Target, a DUF2188 domain-containing protein from Verrucomicrobiota: MTTLIEIRPHRGGWQCYEGKGVAPYFIEADAKGSAIDYATNRMKGRTGEIRVYDAAGAIERTIAFDGCR

Starting antibody Fv: VH: EVQLVESGAEVKKPGASVKVSCKASGYTFTDHVMHWVRQAPGQRLEWMGWIQAGDGETKYSQKFQDRVTITRDTSASTAYMELSSLRSEDTAIYYCARDMGGSSDPDDDDDSYALDYWGQGTLVTVSS VL: QSALTQPASVSGSPGQSITISCTGTSSNPRLLLFVSWFQQHPGKAPKLMLYDVSKRPSGVSSRFSGSKSGNTASLTISGLQAEDEADYYCSSYLSNFMFVFGGGTKLTVL

The site centers on the target loop from V22 to E28, flanked by H10, R11, G12 and Q15, and by R42 on a helix. At the start, heavy Y113 and light L33, F34 and Y93 gather around Y25, while heavy D55 pairs with R42 and light D52 with R11.

Antibody residues are marked heavy or light and numbered sequentially along each chain; unmarked residues are the target's. Nothing here has been made or tested, so all structures and binding effects are predictions. Each mutant is built on and compared with the baseline, the best design so far.

Scoring heavy H32→S with light R30→N suggests poorer binding. In CDR-L1, light R30 hydrogen-bonds to Y25 and the backbone of R11, G12 and I27, whereas the shorter asparagine only rests against I27. Heavy position 32 hardly engages the target either way, so the arginine is the likelier loss.

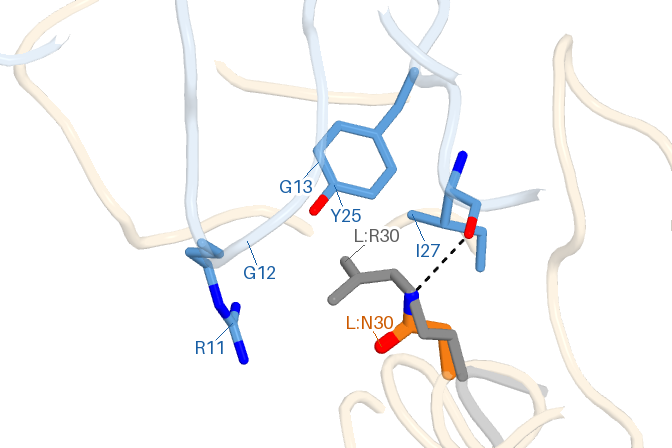
Light R30→N near R11, G12, Y25 and I27, with the old side chain gray, the new one orange and target residues blue. In every panel, a dashed line is a polar contact in that particular model; only those that persist from model to model count as bonds in the text.

The mutant with heavy G54→D and S103→P is predicted to bind better. The aspartate gives CDR-H2 salt bridges to R42 and R46 where glycine had no steady contact, though it sits near the like-charged E18. In CDR-H3, a serine that grazed Y17 becomes a proline lying against Q15. Charge pairing and packing may both help, and the pair enters the baseline.

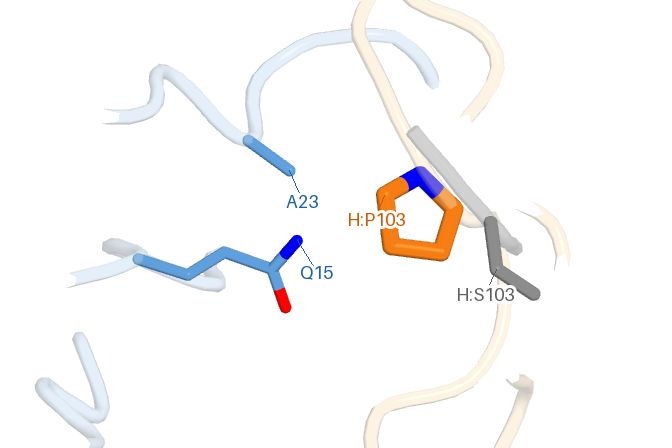
Heavy S103→P beside Q15 and A23.

According to the structural model, heavy D111→Y with light S95→N decreases binding. Tyrosine still leans on H10 but gives up the aspartate's hydrogen bond to it and its salt bridge to R11. Heavy D109 picks up R11, and the CDR-L3 asparagine keeps the bond to the I27 backbone, but these apparently do not compensate.

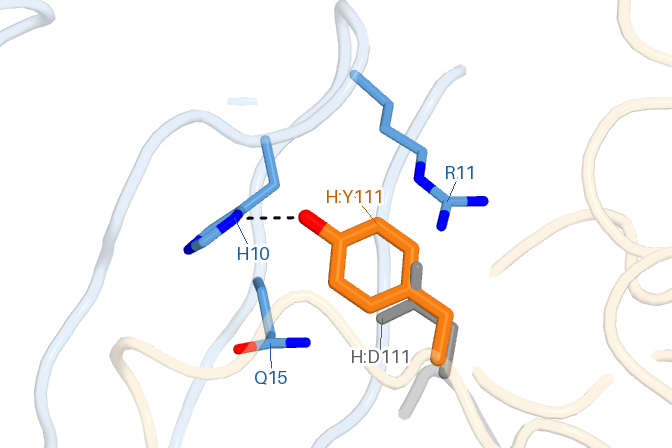
Heavy D111→Y with H10, R11 and Q15.

Per the model, heavy G101→R with P103→L probably lowers affinity sharply. The glycine's backbone bond to A23 disappears, and arginine makes only glancing contacts. Leucine lies along G19, K20 and G21 instead of Q15. The added bulk may displace CDR-H3.

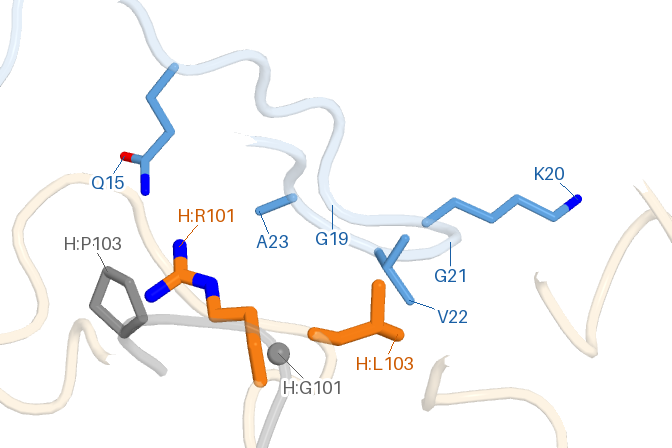
Heavy G101→R and P103→L near Q15, G21 and A23, with the old binder laid onto the new pose.

Scoring heavy Q52→R with light N96→H suggests better binding. Arginine keeps the glutamine's hydrogen bond to Y38, reaches E18 for a salt bridge and lies against V22. Histidine retains the backbone bond to Y25 and extends its packing from F26 to P24 and Y38. These gains seem to outweigh the positive charge beside R42 and the lost bridges to R46. Both replacements join the baseline.

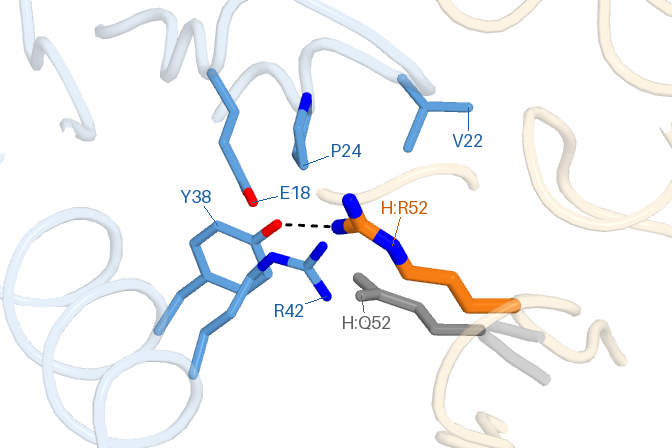
Heavy Q52→R among E18, V22, Y38 and R42.

The mutant carrying heavy D54→E, P103→M, S104→L and Y113→M is expected to bind about equally. Glutamate pairs with K20 rather than R42, and heavy M113 stays on Y25 but loses the tyrosine's hydrogen bonds to Q15 and A23. Meanwhile, heavy M103 adds a backbone bond to A23, and leucine trades a bond to Y17 for packing on G21 and V22. Gains and losses may cancel, and the baseline stands.

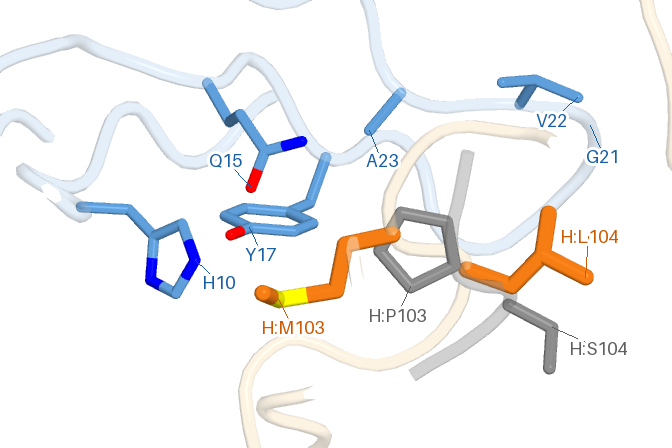
Heavy P103→M and S104→L near Q15, Y17, V22 and A23.

According to the structural model, heavy D54→P, S104→T and Y113→W with light S95→P greatly decrease binding. Heavy position 54 loses its bridge to R42, threonine loses the bond to Y17, and tryptophan keeps only the contact with Y25. The previous mutant absorbs similar losses, which casts suspicion on the rigid prolines, especially since light P95 drops the serine's hydrogen bonds to I27 and E28.

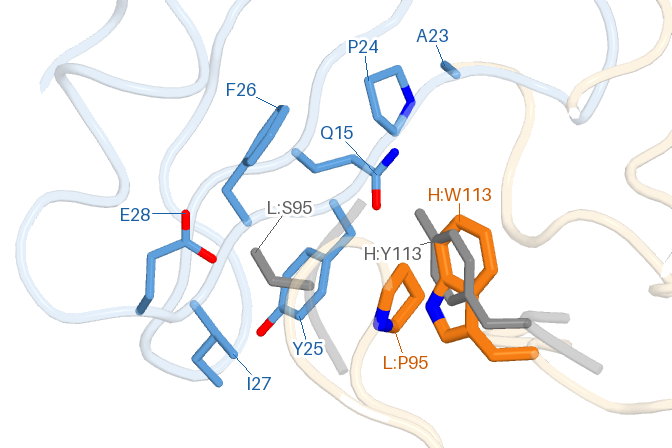
Heavy Y113→W and light S95→P along A23, Y25, I27 and E28.

Per the model, heavy G102→N with light L33→P probably lowers affinity steeply. Asparagine gains a hydrogen bond to the A23 backbone, while neighboring heavy G101 loses its own and heavy D54 lets go of R42. Proline touches Y25, as leucine did. The contacts do not readily explain so large a drop.

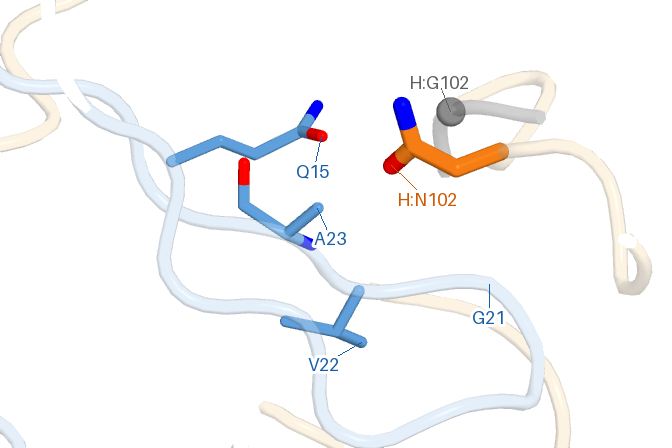
Heavy G102→N near G21, V22 and A23, with the old binder laid onto the new pose.

Scoring heavy G102→S with light R30→L suggests poorer binding. Serine makes a backbone bond with G21, but heavy G101 again loses A23. Leucine settles on I27 and cannot reproduce the arginine's side-chain bond to the R11 backbone, a plausible cost.

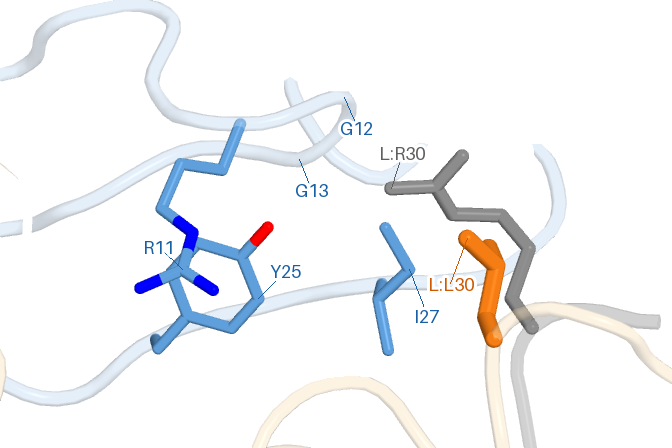
Light R30→L near R11, G12 and I27.

The mutant with heavy S104→W and light S95→N is predicted to bind worse. Tryptophan preserves the backbone bond to Y17 and adds contact with K20. Asparagine holds the I27 backbone but merely touches E28, where serine formed a hydrogen bond. A small hydroxyl may fit this spot better than an amide.

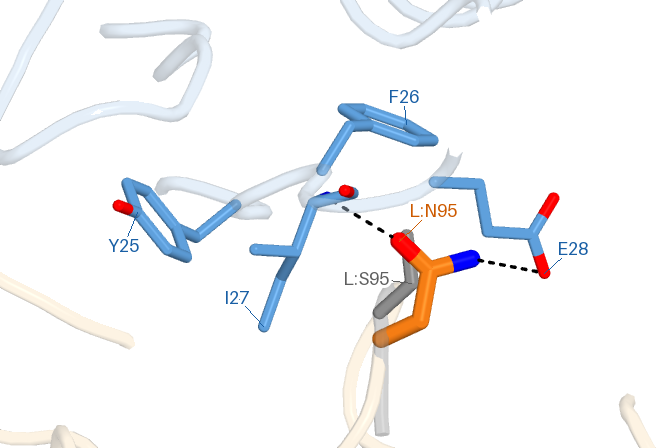
Light S95→N beside I27 and E28.

According to the structural model, heavy V33→L and G101→N with light R30→L and H96→G decrease binding substantially. The heavy replacements keep their contacts with V22 and A23, so the clearer damage is in the light chain. Leucine again forfeits the bond to R11, and glycine retains the backbone bond to Y25 but has no ring to set against P24, F26 and Y38.

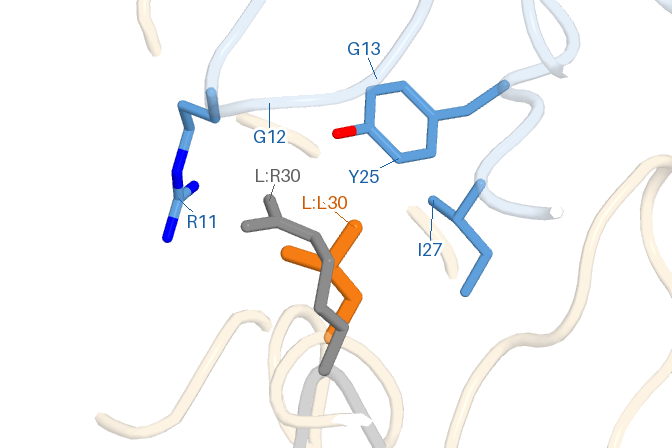
Light R30→L with R11, G12 and I27.

Per the model, heavy Y113→R with light L33→P probably lowers affinity. Arginine reproduces the tyrosine's hydrogen bonds and its contact with Y25, though not its packing on A23. Proline shifts from Y25 to R11, and heavy S104 loses Y17. Thinner hydrophobic cover around A23 and Y25 may be responsible.

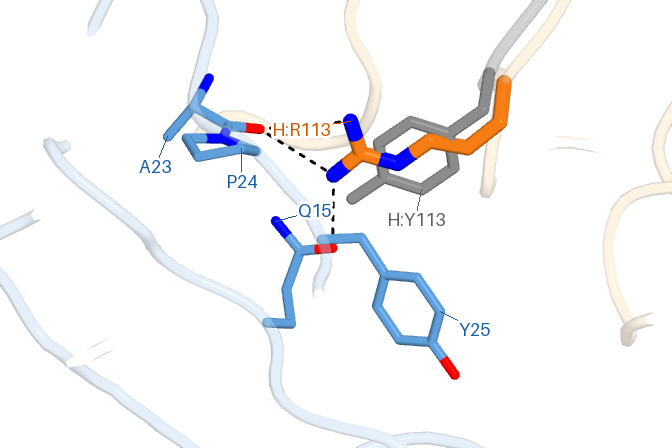
Heavy Y113→R beside Q15, A23 and Y25.

Scoring heavy P103→D with light R30→L suggests poorer binding. Aspartate leaves Q15 and only brushes A23, while leucine again exchanges R11 and G12 for I27. Nothing changes elsewhere, so the cost looks local, though it could come from either replacement.

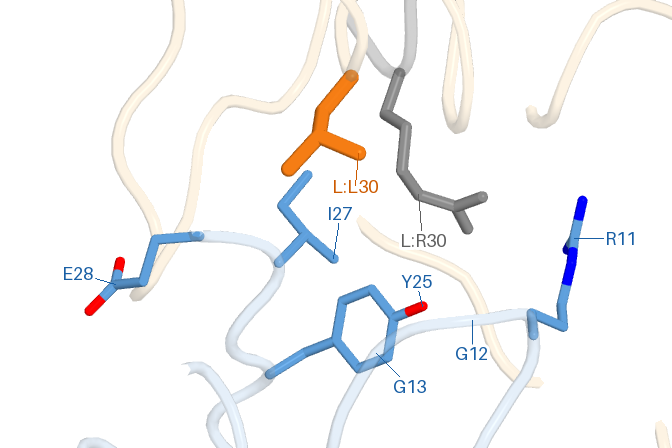
Light R30→L near R11, G12, Y25 and I27.

The mutant with heavy D55→W and light S95→G is expected to bind much worse. Tryptophan lies against R42 but cannot replace the salt bridge, and glycine gives up the hydrogen bonds to I27 and E28. Weakening polar anchors in both chains at once could explain the size of the drop.

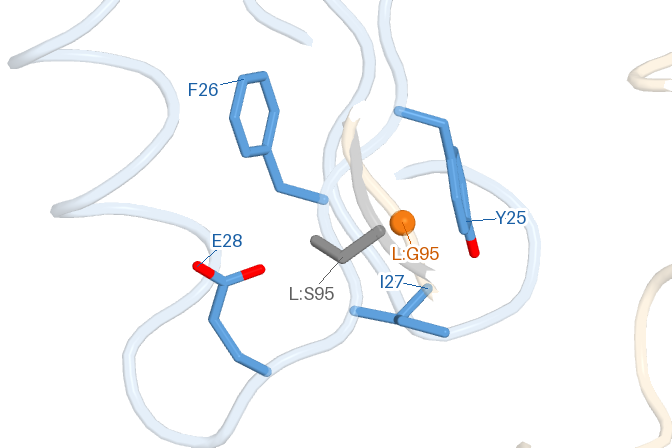
Light S95→G beside Y25, I27 and E28.

According to the structural model, heavy R52→Q and P106→V with light L33→N and S95→R decrease binding markedly. Returning to glutamine keeps Y38 but surrenders E18 and V22, while valine stays on Y17 as proline did. Light N33 turns from Y25 to bond with R11, and light R95 forms no salt bridge despite having E28 nearby. The losses probably accumulate.

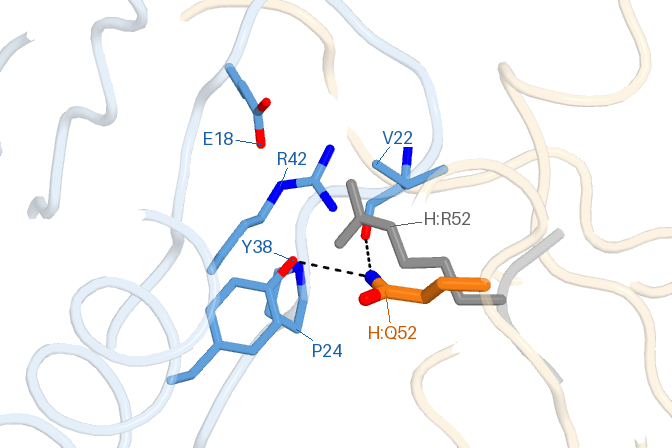
Heavy R52→Q among E18, V22, Y38 and R42.

Per the model, heavy E57→D, G101→N, G102→N and D105→S probably boost affinity. Heavy N101 hydrogen-bonds to the A23 backbone, which glycine held through its own backbone, and the other new residues touch the target faintly or not at all. Heavy P103 moves from Q15 to Y17, heavy P106 gains R8, and heavy D111 releases H10. Each asparagine appeared earlier in a mutant predicted to be far weaker, so the gain may reflect how CDR-H3 settles in this combination. The whole set enters the baseline.

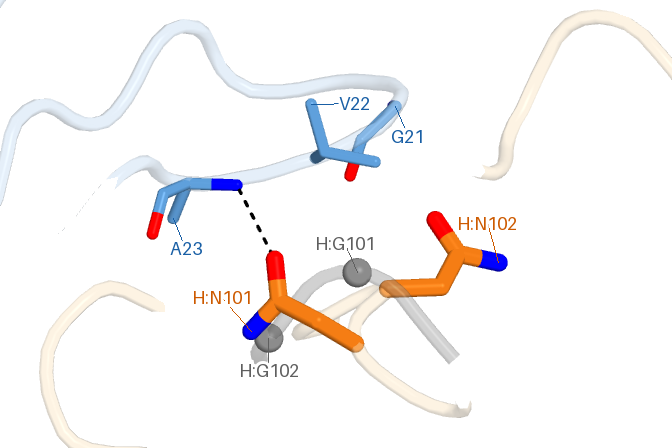
Heavy G101→N and G102→N beside G21, V22 and A23.

Scoring heavy N101→L, S104→A and Y113→H with light Y93→F suggests much poorer binding. Leucine loses the bond to A23, alanine the bond to Y17, and histidine the bonds to Q15 and A23. Phenylalanine still lies against Y25 but lacks the hydroxyl that held its backbone. Stripping these hydrogen bonds together is the likely cause.

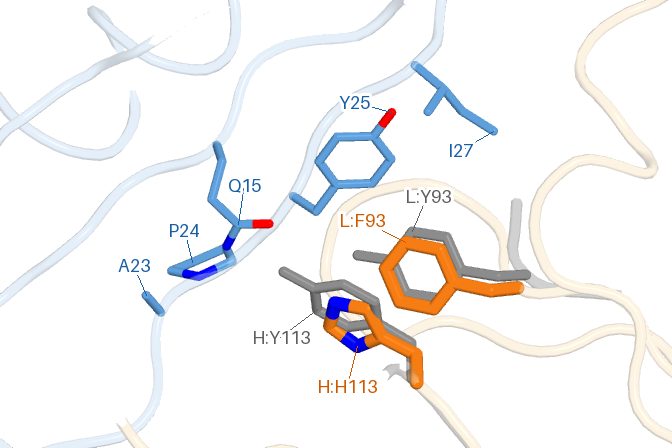
Heavy Y113→H and light Y93→F around Q15, A23 and Y25.

The best design overall combines heavy Q52→R, G54→D, E57→D, G101→N, G102→N, S103→P and D105→S with light N96→H. It is predicted to bind far better than the start, and its interface is modelled with confidence.

Final sequence: VH: EVQLVESGAEVKKPGASVKVSCKASGYTFTDHVMHWVRQAPGQRLEWMGWIRADDGDTKYSQKFQDRVTITRDTSASTAYMELSSLRSEDTAIYYCARDMNNPSSPDDDDDSYALDYWGQGTLVTVSS VL: QSALTQPASVSGSPGQSITISCTGTSSNPRLLLFVSWFQQHPGKAPKLMLYDVSKRPSGVSSRFSGSKSGNTASLTISGLQAEDEADYYCSSYLSHFMFVFGGGTKLTVL

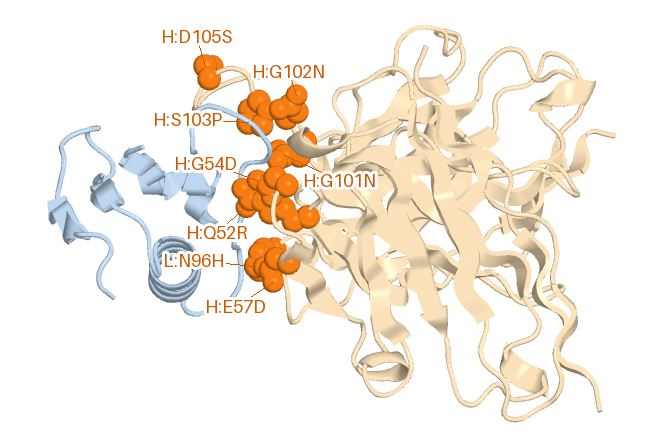
The final complex, with the target pale blue, the binder pale orange and side chains that differ from the start as orange spheres.

No replacement is assessed alone, so preferences at single positions are inferences. The predictions favor a binder that both covers the V22 to E28 loop and hydrogen-bonds to its backbone. Around Y25, that means hydrophobic or aromatic side chains at light L33, F34 and Y93 and heavy Y113, although methionine at heavy 113 is tolerated in one combination. Light H96 and F97 supply rings for P24, F26 and V22. The backbone partners are heavy N101 and Y113 for A23, light Y93 and H96 for Y25, the small light S95 for I27, and the long light R30 for R11 or G12.

At the edges, the predictions favor complementary charge: aspartates at heavy 54 and 55 for R42, arginine at heavy 52 for E18, and aspartate at light 52 for R11. Heavy P103 and P106 provide compact packing on Y17. The main things to avoid are replacing light R30 or S95, whose substitutes appear only in mutants predicted to be weaker, putting proline or asparagine at light 33, placing arginine or leucine at heavy 101, and trading the salt bridge at heavy 55 for bulk.